Designing a nanobody against a plasmid stabilization protein

The target was a plasmid stabilization system protein from Terriglobus roseus, possibly just one domain of it. The site spanned a strand near its N-terminus and the neighbouring helices, with both hydrophobic and charged side chains.

Target sequence: MAFPIELTRRAERDLAHIAKFVEVQLHQAASDWFVGLTDTILSLRHLPKRGSLVAGKSGRRQLFYGSKPHVYKVIYVVNDTAGKVTILQVRHGARRPIR

Starting nanobody: QVQLQESGGGLVQAGGSLRLSCAASGGTALIYRMAWFRQAPGKAREFAAGIEVNHGNTDYEDSVKGRFTISRDNAKNTMYLQMNSLKPEDTAVYYCAAQTLDVTDMYRSPSSYRYWGKGTQVTVSS

Predicted starting complex, target first:
């Protein structure tokens, strides 16, 4: 039961900006990290409802990638009838060190 | 946005060889799969060969298997199609296509690819 992934133009721009921000063309570690992000997105082809629902946003789900202080949220919806996952945006989790 | 530019098309005698190139630019970090499609006059655009960017897995339409070789230089973001033992029925416009994270199992379908080049003509004479 593999769901096709659809990427909105917003999500595509978000990912392009992240790739540029972490400098994937300059550093192998940044490239490997970014592949991890894209693999996390592609993993939604299976068990896509494992991401938690976003409060107040009917049907939207989120999945996290990375570790502090660089955690990103993948915001998406699952359309069971069409049998697809739509990635709406990818953004920084706005986490800050405490203590 | 991904931009694709093909090159290397031309006229070649049957039995000959030709190498096509497709240079990708723009948001290339998002490319999951690249492919060559071809369209003969009066026919639908059909899959010829494809390559998965990160793992290098390749796939070929039966009619070109053993004669065509797809490859990619990841550092240059350039895909190649080496076409050997060319036949008149290989005459077509060849299109480079790229799939970003819009991944489906239907990767031989043109509808699975968001980005396309303008095409390059290959003509194989008898």
């Amino acid at each position: 039961m593999a769901f096709p992934i659809e990427l909105t133009r917003r999500a595509e721009r978000d990912l392009a900006h992240i790739a540029k921000f972490v400098e994937v063309q300059l550093h192998q570690a940044a490239s490997d990290w970014f592949v991890g992000l894209t693999d996390t997105i592609l993993s939604l082809r299976h068990l896509p409802k494992r991401g938690s629902l976003v409060a107040g946003k009917s049907g939207r789900r989120q999945l996290f990638y990375g570790s502090k202080p660089h955690v990103y949220k993948v915001i998406y919806v699952v359309n069971d009838t069409a049998g697809k996952v739509t990635i709406l945006q990818v953004r920084h989790g706005a986490r800050r060190p405490i203590r | 946005q991904v931009q694709l530019q093909e090159s290397g098309g031309g006229l070649v005698q049957a039995g000959g060889s030709l190498r096509l190139s497709c240079a990708a630019s723009g948001g290339t970090a998002l490319i999951y799969r690249m492919a060559w499609f071809r369209q003969a006059p009066g026919k639908a655009r059909e899959f010829a060969a494809g390559i998965e960017v990160n793992h290098g897995n390749t796939d070929y339409e039966d009619s070109v298997k053993g004669r065509f070789t797809i490859s990619r230089d990841n550092a240059k973001n350039t895909m190649y199609l080496q076409m050997n033992s060319l036949k008149p029925e290989d005459t077509a416009v060849y299109y480079c296509a790229a799939q970003t994270l819009d991944v489906t199992d239907m990767y031989r379908s043109p509808s699975s690819y968001r980005y396309w080049g303008k095409g390059t003509q290959v003509t194989v004479s008898s």

Residues are numbered sequentially along each chain, not by an antibody scheme. All structures and binding outcomes here were computed, and none came from an assay. Each design was made from the best one so far, the baseline, and compared with it.

The first design put leucine in place of the binder's Tyr115, in CDR3, and predicted binding seemed about as strong as the baseline's. Tyrosine had touched and hydrogen-bonded to target Glu12. Leucine made no lasting contact, while the binder's His55 picked up target Asp39. The tyrosine looked dispensable, but the baseline stayed.

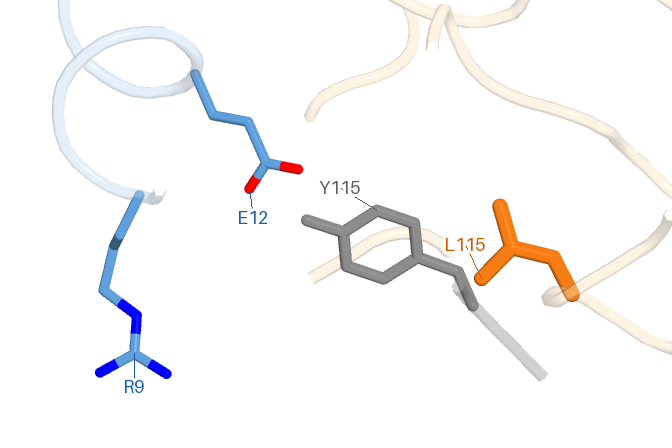
Leucine in place of Tyr115 near target Arg9 and Glu12, with the old side chain gray, the new one orange and target residues blue. In every panel, a dashed line is a polar contact in that particular model; some don't hold up in repeat predictions, and the text doesn't count them.

With lysine in place of Arg114, also in CDR3, the nanobody was predicted to bind more tightly. Arginine had formed a salt bridge with target Glu12 and a hydrogen bond to the backbone of target Leu7. Lysine kept only the salt bridge, so the contacts did not explain the gain. This became the baseline.

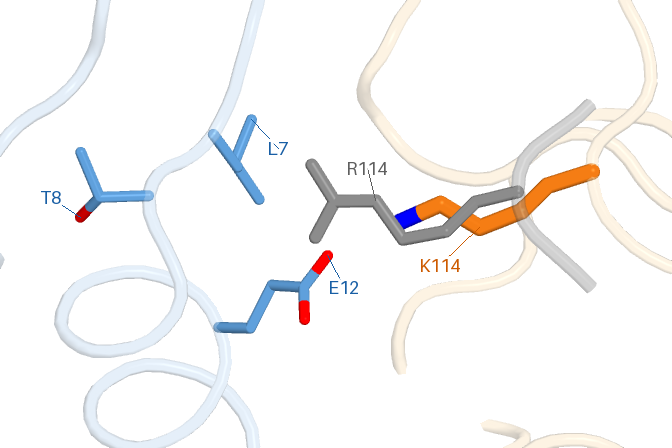
Lysine in place of Arg114, with target Leu7, Thr8 and Glu12.

Isoleucine in place of Leu101, in CDR3, made for a poorer predicted binder and was dropped. Both side chains lay against target Leu7, Thr38 and Leu42. With the partners unchanged, the cause may have been shape, since isoleucine branches closer to the backbone.

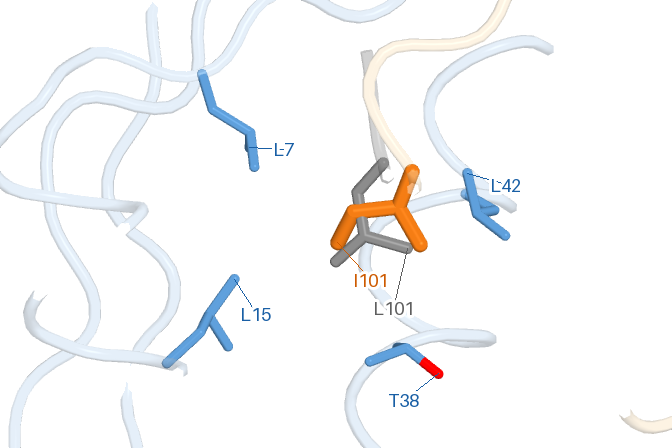
Isoleucine in place of Leu101, with target Leu7, Leu15, Thr38 and Leu42.

The model suggested that serine in place of Asp102, in CDR3, left affinity about where it was. Aspartate had touched target Glu6 and hydrogen-bonded to the Leu7 backbone, but sat near the like charge of Glu12. Serine kept that bond, shedding both the repulsion and the Glu6 contact, and the binder's Val103 settled against target Ile5. The baseline was unchanged.

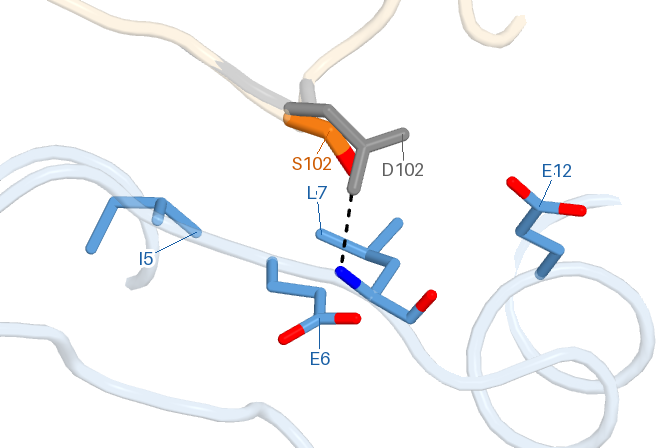
Serine in place of Asp102, with target Ile5, Glu6, Leu7 and Glu12.

Leucine in place of Tyr32, in CDR1, together with tyrosine in place of Asp102, seemed to hurt predicted binding badly. Tyr32 had rested on target Leu42 and Asp102 had bonded to the strand, but now no reliable complex emerged. Either mutation could have been responsible, and neither was kept.

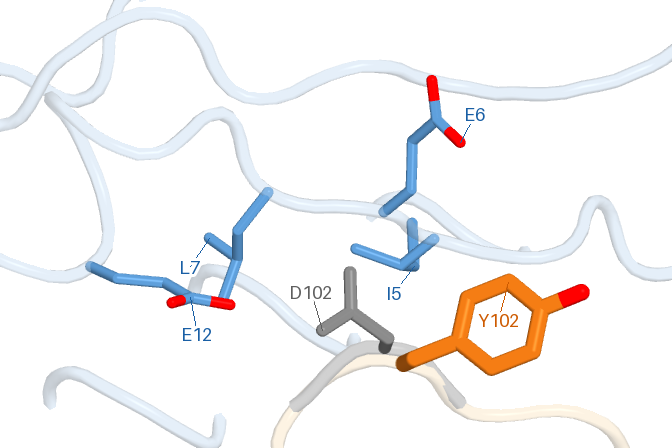
Tyrosine in place of Asp102, with target Ile5, Glu6, Leu7 and Glu12.

A variant with tyrosine in place of Leu30, in CDR1, and glycine in place of Leu101 appeared to bind far less strongly in the prediction. The leucines had covered target Glu12 and Leu15, and Leu7, Thr38 and Leu42, respectively. The model could not settle on a pose, perhaps because one site was crowded or the other emptied, and the pair was discarded.

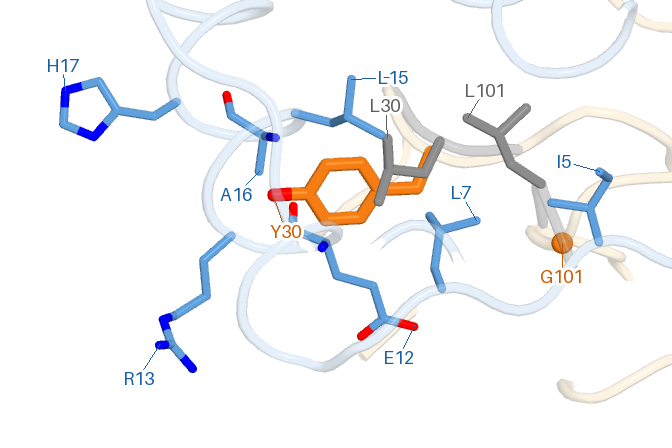
Tyrosine in place of Leu30 and glycine in place of Leu101, laid onto the earlier pose, with target Ile5, Leu7, Glu12, Arg13, Leu15, Ala16 and His17.

The sequence with serine in place of Asp102 and phenylalanine in place of Val103 was predicted to bind more tightly. Valine had contacted target Leu42 and Arg45. Phenylalanine lay against Ala2, Ile5 and Arg45 and preserved the backbone hydrogen bond with Ile5, while Ser102 only grazed the target. Elsewhere, the binder's Asn54, His55 and Thr100 reached target Thr38, Asp39 and Glu12, respectively, and its Asp105 lost a salt bridge to Arg45. Since serine alone had been neutral, the ring probably drove the gain, though it was not tested alone. Both mutations entered the baseline.

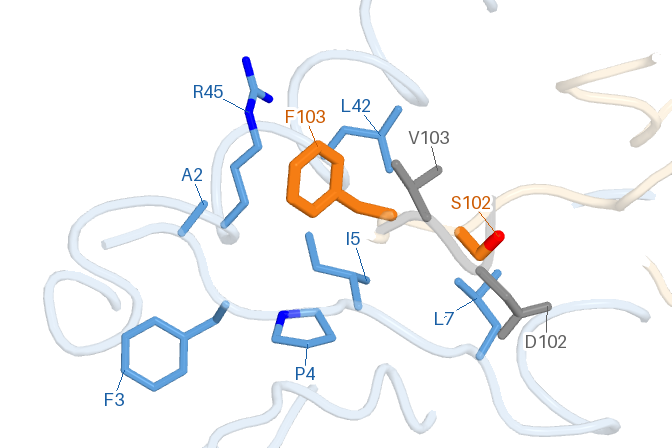
Phenylalanine in place of Val103 and serine in place of Asp102, with target Ala2, Phe3, Pro4, Ile5, Leu7, Leu42 and Arg45.

Asparagine in place of Leu30 gave a much poorer predicted binder and was rejected. Leucine had nestled against target Glu12, Leu15 and Phe34. With asparagine the nanobody took a different pose, in which that residue hydrogen-bonded to target Arg45. A polar amide presumably could not hold the largely hydrophobic patch.

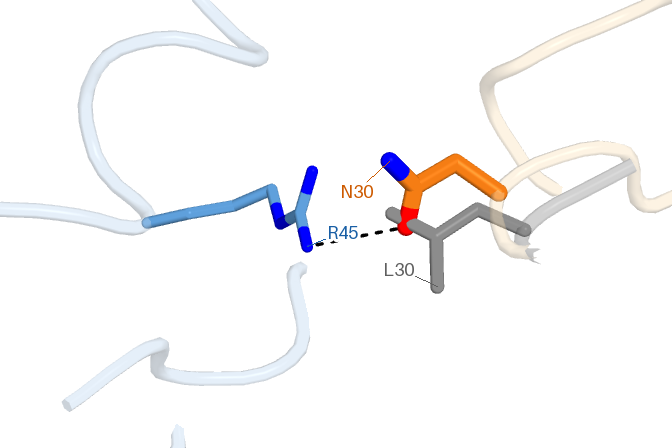
Asparagine in place of Leu30 near target Arg45, with the old binder laid onto the new pose.

Tyrosine in place of Leu30, with glycine in place of Ser102, left modelled affinity far lower than before. Leucine's patch on the target's helices and serine's light contact gave way to no dependable pose, and the baseline stood. Both designs carrying Tyr30 had fared this way, which made it suspect, but each had also introduced a glycine into CDR3.

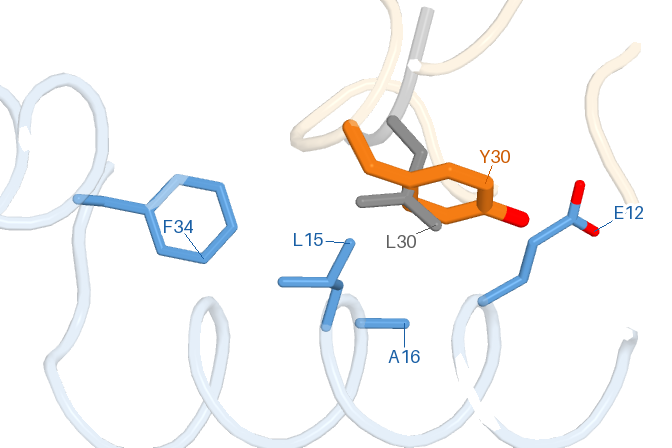
Tyrosine in place of Leu30, with target Glu12, Leu15, Ala16 and Phe34.

Valine in place of Thr104, in CDR3, seemed to help predicted binding. Threonine had had no stable partner, whereas valine packed against target Leu42 and Arg45. Trading a hydroxyl for a methyl plausibly suited the leucine and the arginine's aliphatic stem. The binder's Ser102 regained its bond to Leu7, Phe103 reached Pro4 and Leu30 reached Ala16, although its Asn54, His55 and Leu101 each gave up an interaction. This became the baseline, with Asp105 again paired with target Arg45.

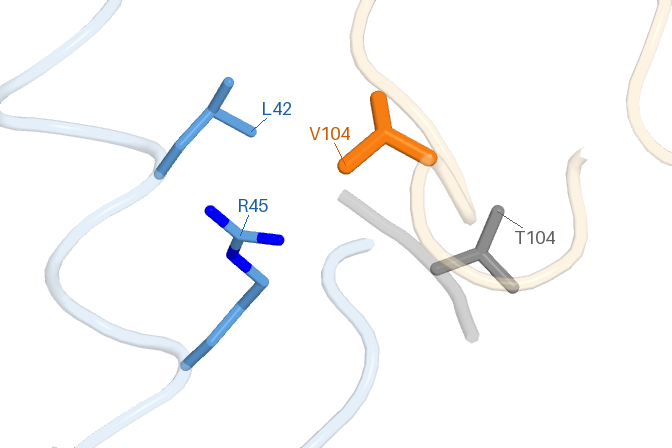
Valine in place of Thr104, with target Leu42 and Arg45 and the old binder laid onto the new pose.

The variant with glutamine in place of Ser102 and lysine in place of Asp105, both in CDR3, was predicted to bind far less strongly. The hydrogen bond to target Leu7 and the salt bridge to Arg45 both vanished, the new side chains only brushed the target, and Phe103 shifted off Pro4 and Glu6. Charge reversal near an arginine was a plausible cause, but the mutations could not be separated. Neither was kept.

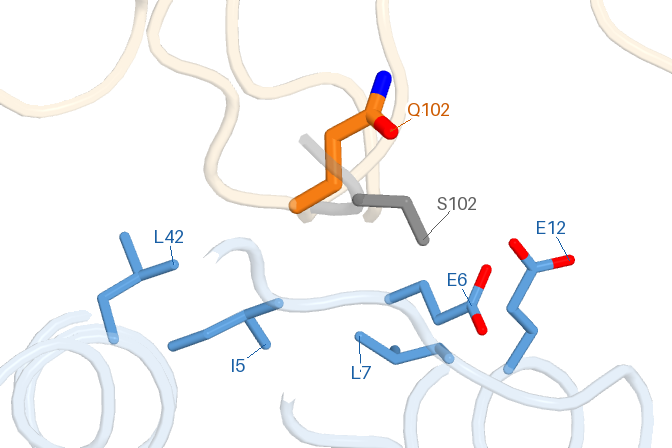
Glutamine in place of Ser102, with target Ile5, Glu6, Leu7, Glu12 and Leu42.

With tryptophan in place of Ser102, the modelled nanobody bound much more loosely. Serine had bonded to the backbone of target Leu7, while tryptophan yielded no trustworthy complex and was dropped. There was probably too little room beside the strand, which would also fit the earlier tyrosine and glutamine designs.

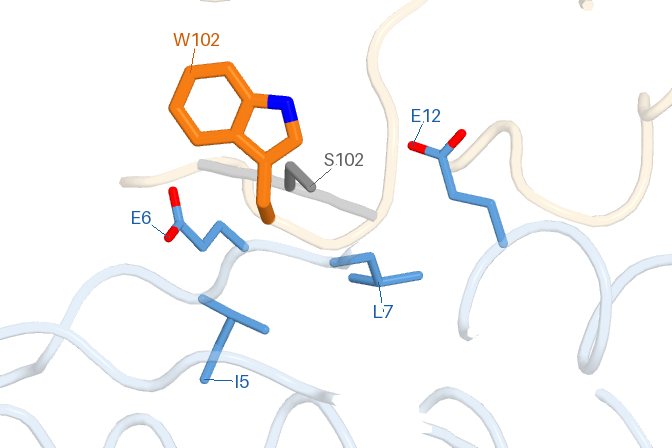
Tryptophan in place of Ser102, with target Ile5, Glu6, Leu7 and Glu12.

Serine in place of Asp105 made a far poorer predicted binder and was not kept. Aspartate had lain against target Arg45 and formed a salt bridge with it, but serine held nothing steadily. The binder's Val104 also lost Arg45, and Phe103 lost Pro4 and Glu6, suggesting that the charge pair steadied this stretch of loop.

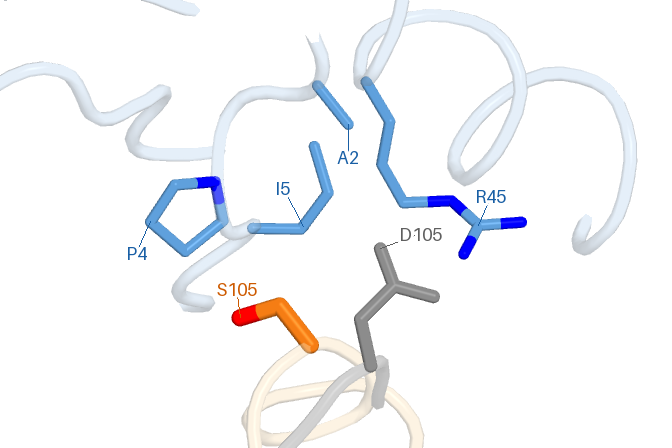
Serine in place of Asp105, with target Ala2, Pro4, Ile5 and Arg45.

Phenylalanine in place of Tyr32, with tyrosine in place of Phe103, left computed affinity about where it was. The ring at binder position 32 still met target Leu42, and the ring at 103 still met Pro4 and Glu6, with the Ile5 backbone bond intact. Neither hydroxyl appeared to matter much, and the baseline stayed.

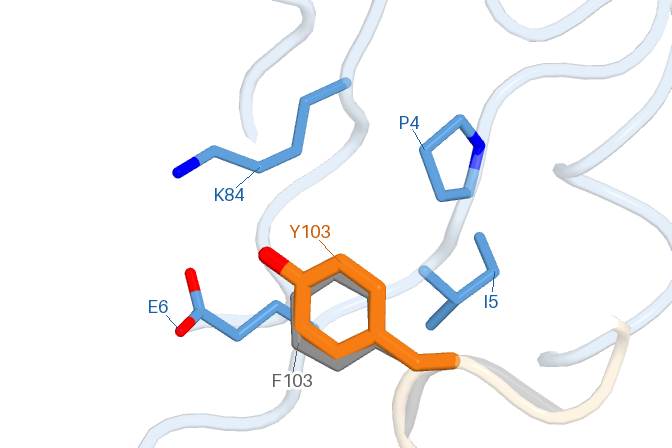
Tyrosine in place of Phe103, with target Pro4, Ile5, Glu6 and Lys84.

Glycine in place of Asp105 seemed to hurt predicted binding severely. The salt bridge was gone, and glycine scarcely reached target Pro4 and Arg45. Ser102 and Val104 gained backbone hydrogen bonds to the target strand, but Leu30 and Leu101 lost packing, and the binder's Arg33 came near the like charge of Arg45. The new bonds apparently could not compensate, and the mutation was discarded.

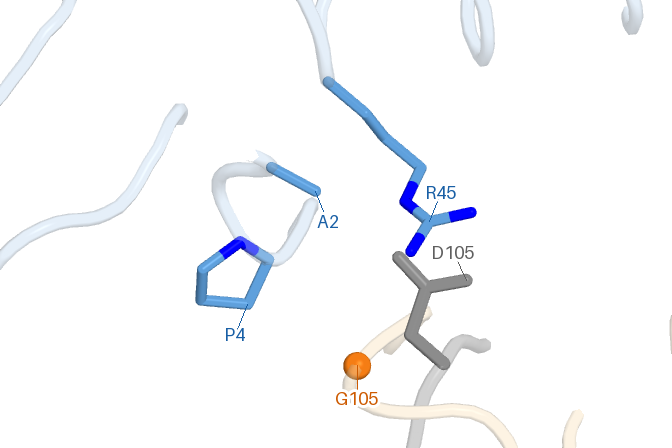
Glycine in place of Asp105, with target Ala2, Pro4 and Arg45.

The variant with methionine in place of His55, in CDR2, and isoleucine in place of Leu101 was expected to bind far less strongly. Histidine had hydrogen-bonded to target Asp39 and leucine had covered Leu7, Thr38 and Leu42, but no convincing pose remained. Isoleucine had already been unfavorable alone, so methionine's share was unclear. Both were dropped.

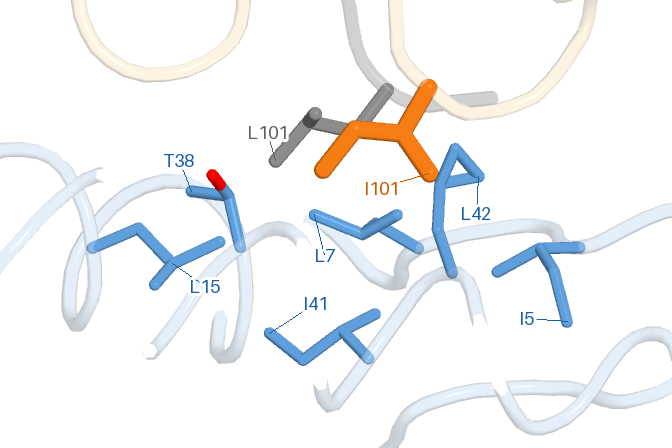
Isoleucine in place of Leu101, with target Ile5, Leu7, Leu15, Thr38, Ile41 and Leu42.

The sequence with leucine in place of Phe103 was predicted to bind more loosely. Leucine retained the backbone bond with target Ile5 and the Glu6 contact but missed Pro4, and the binder's Leu30 slipped off Ala16. A flat ring probably covered the proline better, so phenylalanine stayed.

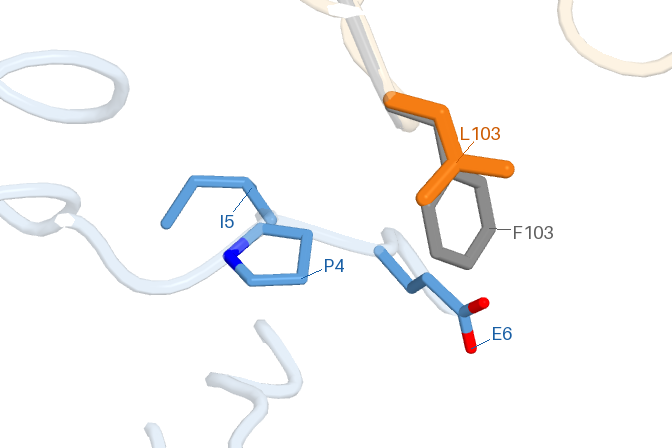
Leucine in place of Phe103, with target Pro4, Ile5 and Glu6.

Valine in place of Leu30, with tyrosine in place of Phe103, gave a roughly equivalent predicted binder. Valine held target Leu15 and Ala16 but no longer reached Glu12 or Phe34. Tyrosine reproduced phenylalanine's contacts, and Leu101 added target Ile41. A smaller hydrophobic residue seemed tolerable in this combination, but the baseline remained.

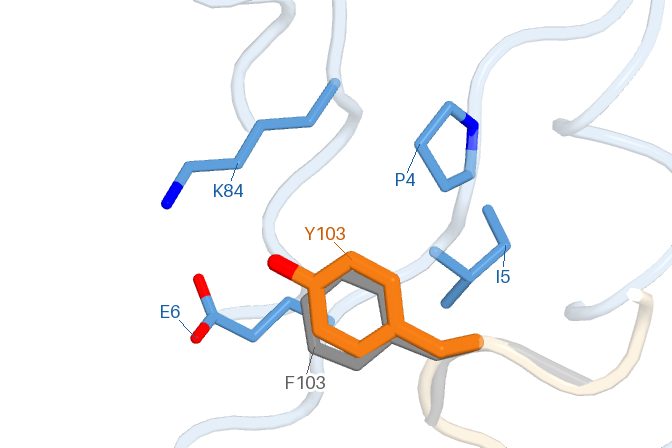
Tyrosine in place of Phe103, with target Pro4, Ile5, Glu6 and Lys84.

Leucine in place of Asp105 left modelled affinity far lower and was rejected. It still touched target Arg45 but could not form the salt bridge, while Val104 lost Arg45 and Leu30 lost Ala16. Taken with serine and glycine, this pointed to the negative charge as what mattered.

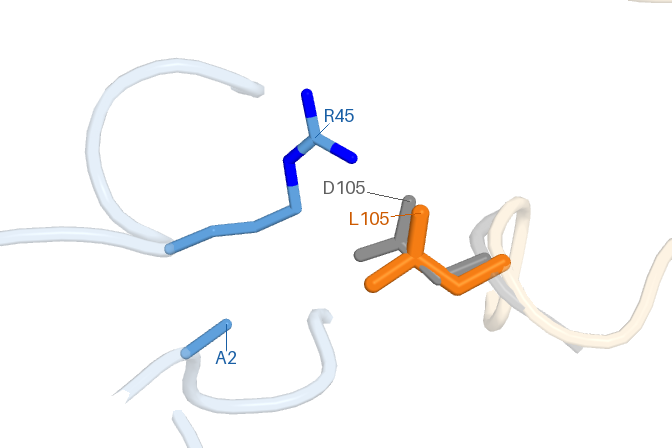
Leucine in place of Asp105, with target Ala2 and Arg45.

The best design overall therefore carried Ser102, Phe103, Val104 and Lys114. It was predicted to bind far better than the starting nanobody, with a confidently modelled interface.

Final sequence: QVQLQESGGGLVQAGGSLRLSCAASGGTALIYRMAWFRQAPGKAREFAAGIEVNHGNTDYEDSVKGRFTISRDNAKNTMYLQMNSLKPEDTAVYYCAAQTLSFVDMYRSPSSYKYWGKGTQVTVSS

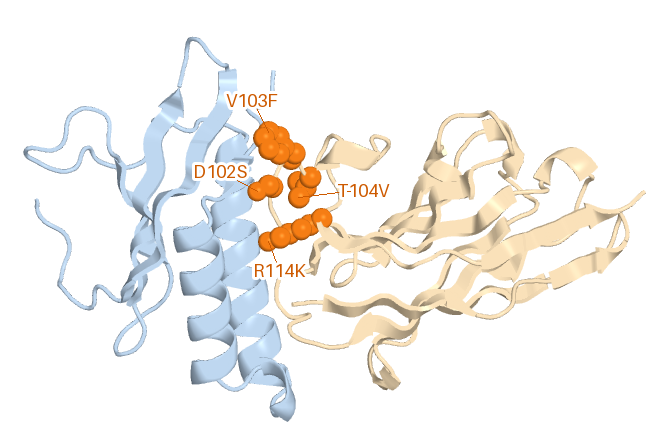
The final complex, with the target pale blue, the binder pale orange and side chains that differ from the start as orange spheres.

For this target, the predictions favored a CDR3 running along the N-terminal strand, with a small polar residue at binder position 102 bonding to the Leu7 backbone and an aromatic ring at 103 over Pro4 and Glu6. They favored aliphatic side chains against the helices: leucine or perhaps valine at 30 on target Leu15 and Ala16, leucine at 101 on Thr38 and Leu42, and valine at 104 on Leu42 and Arg45. The preferred charges were aspartate at 105 for target Arg45 and lysine at 114 for Glu12. The binder's Tyr32, Asn54 and His55 completed the interface, though none was tested alone. The changes to avoid were removing the charge at 105, adding bulk at 102, and placing isoleucine at 101, leucine at 103, or asparagine and probably tyrosine at 30.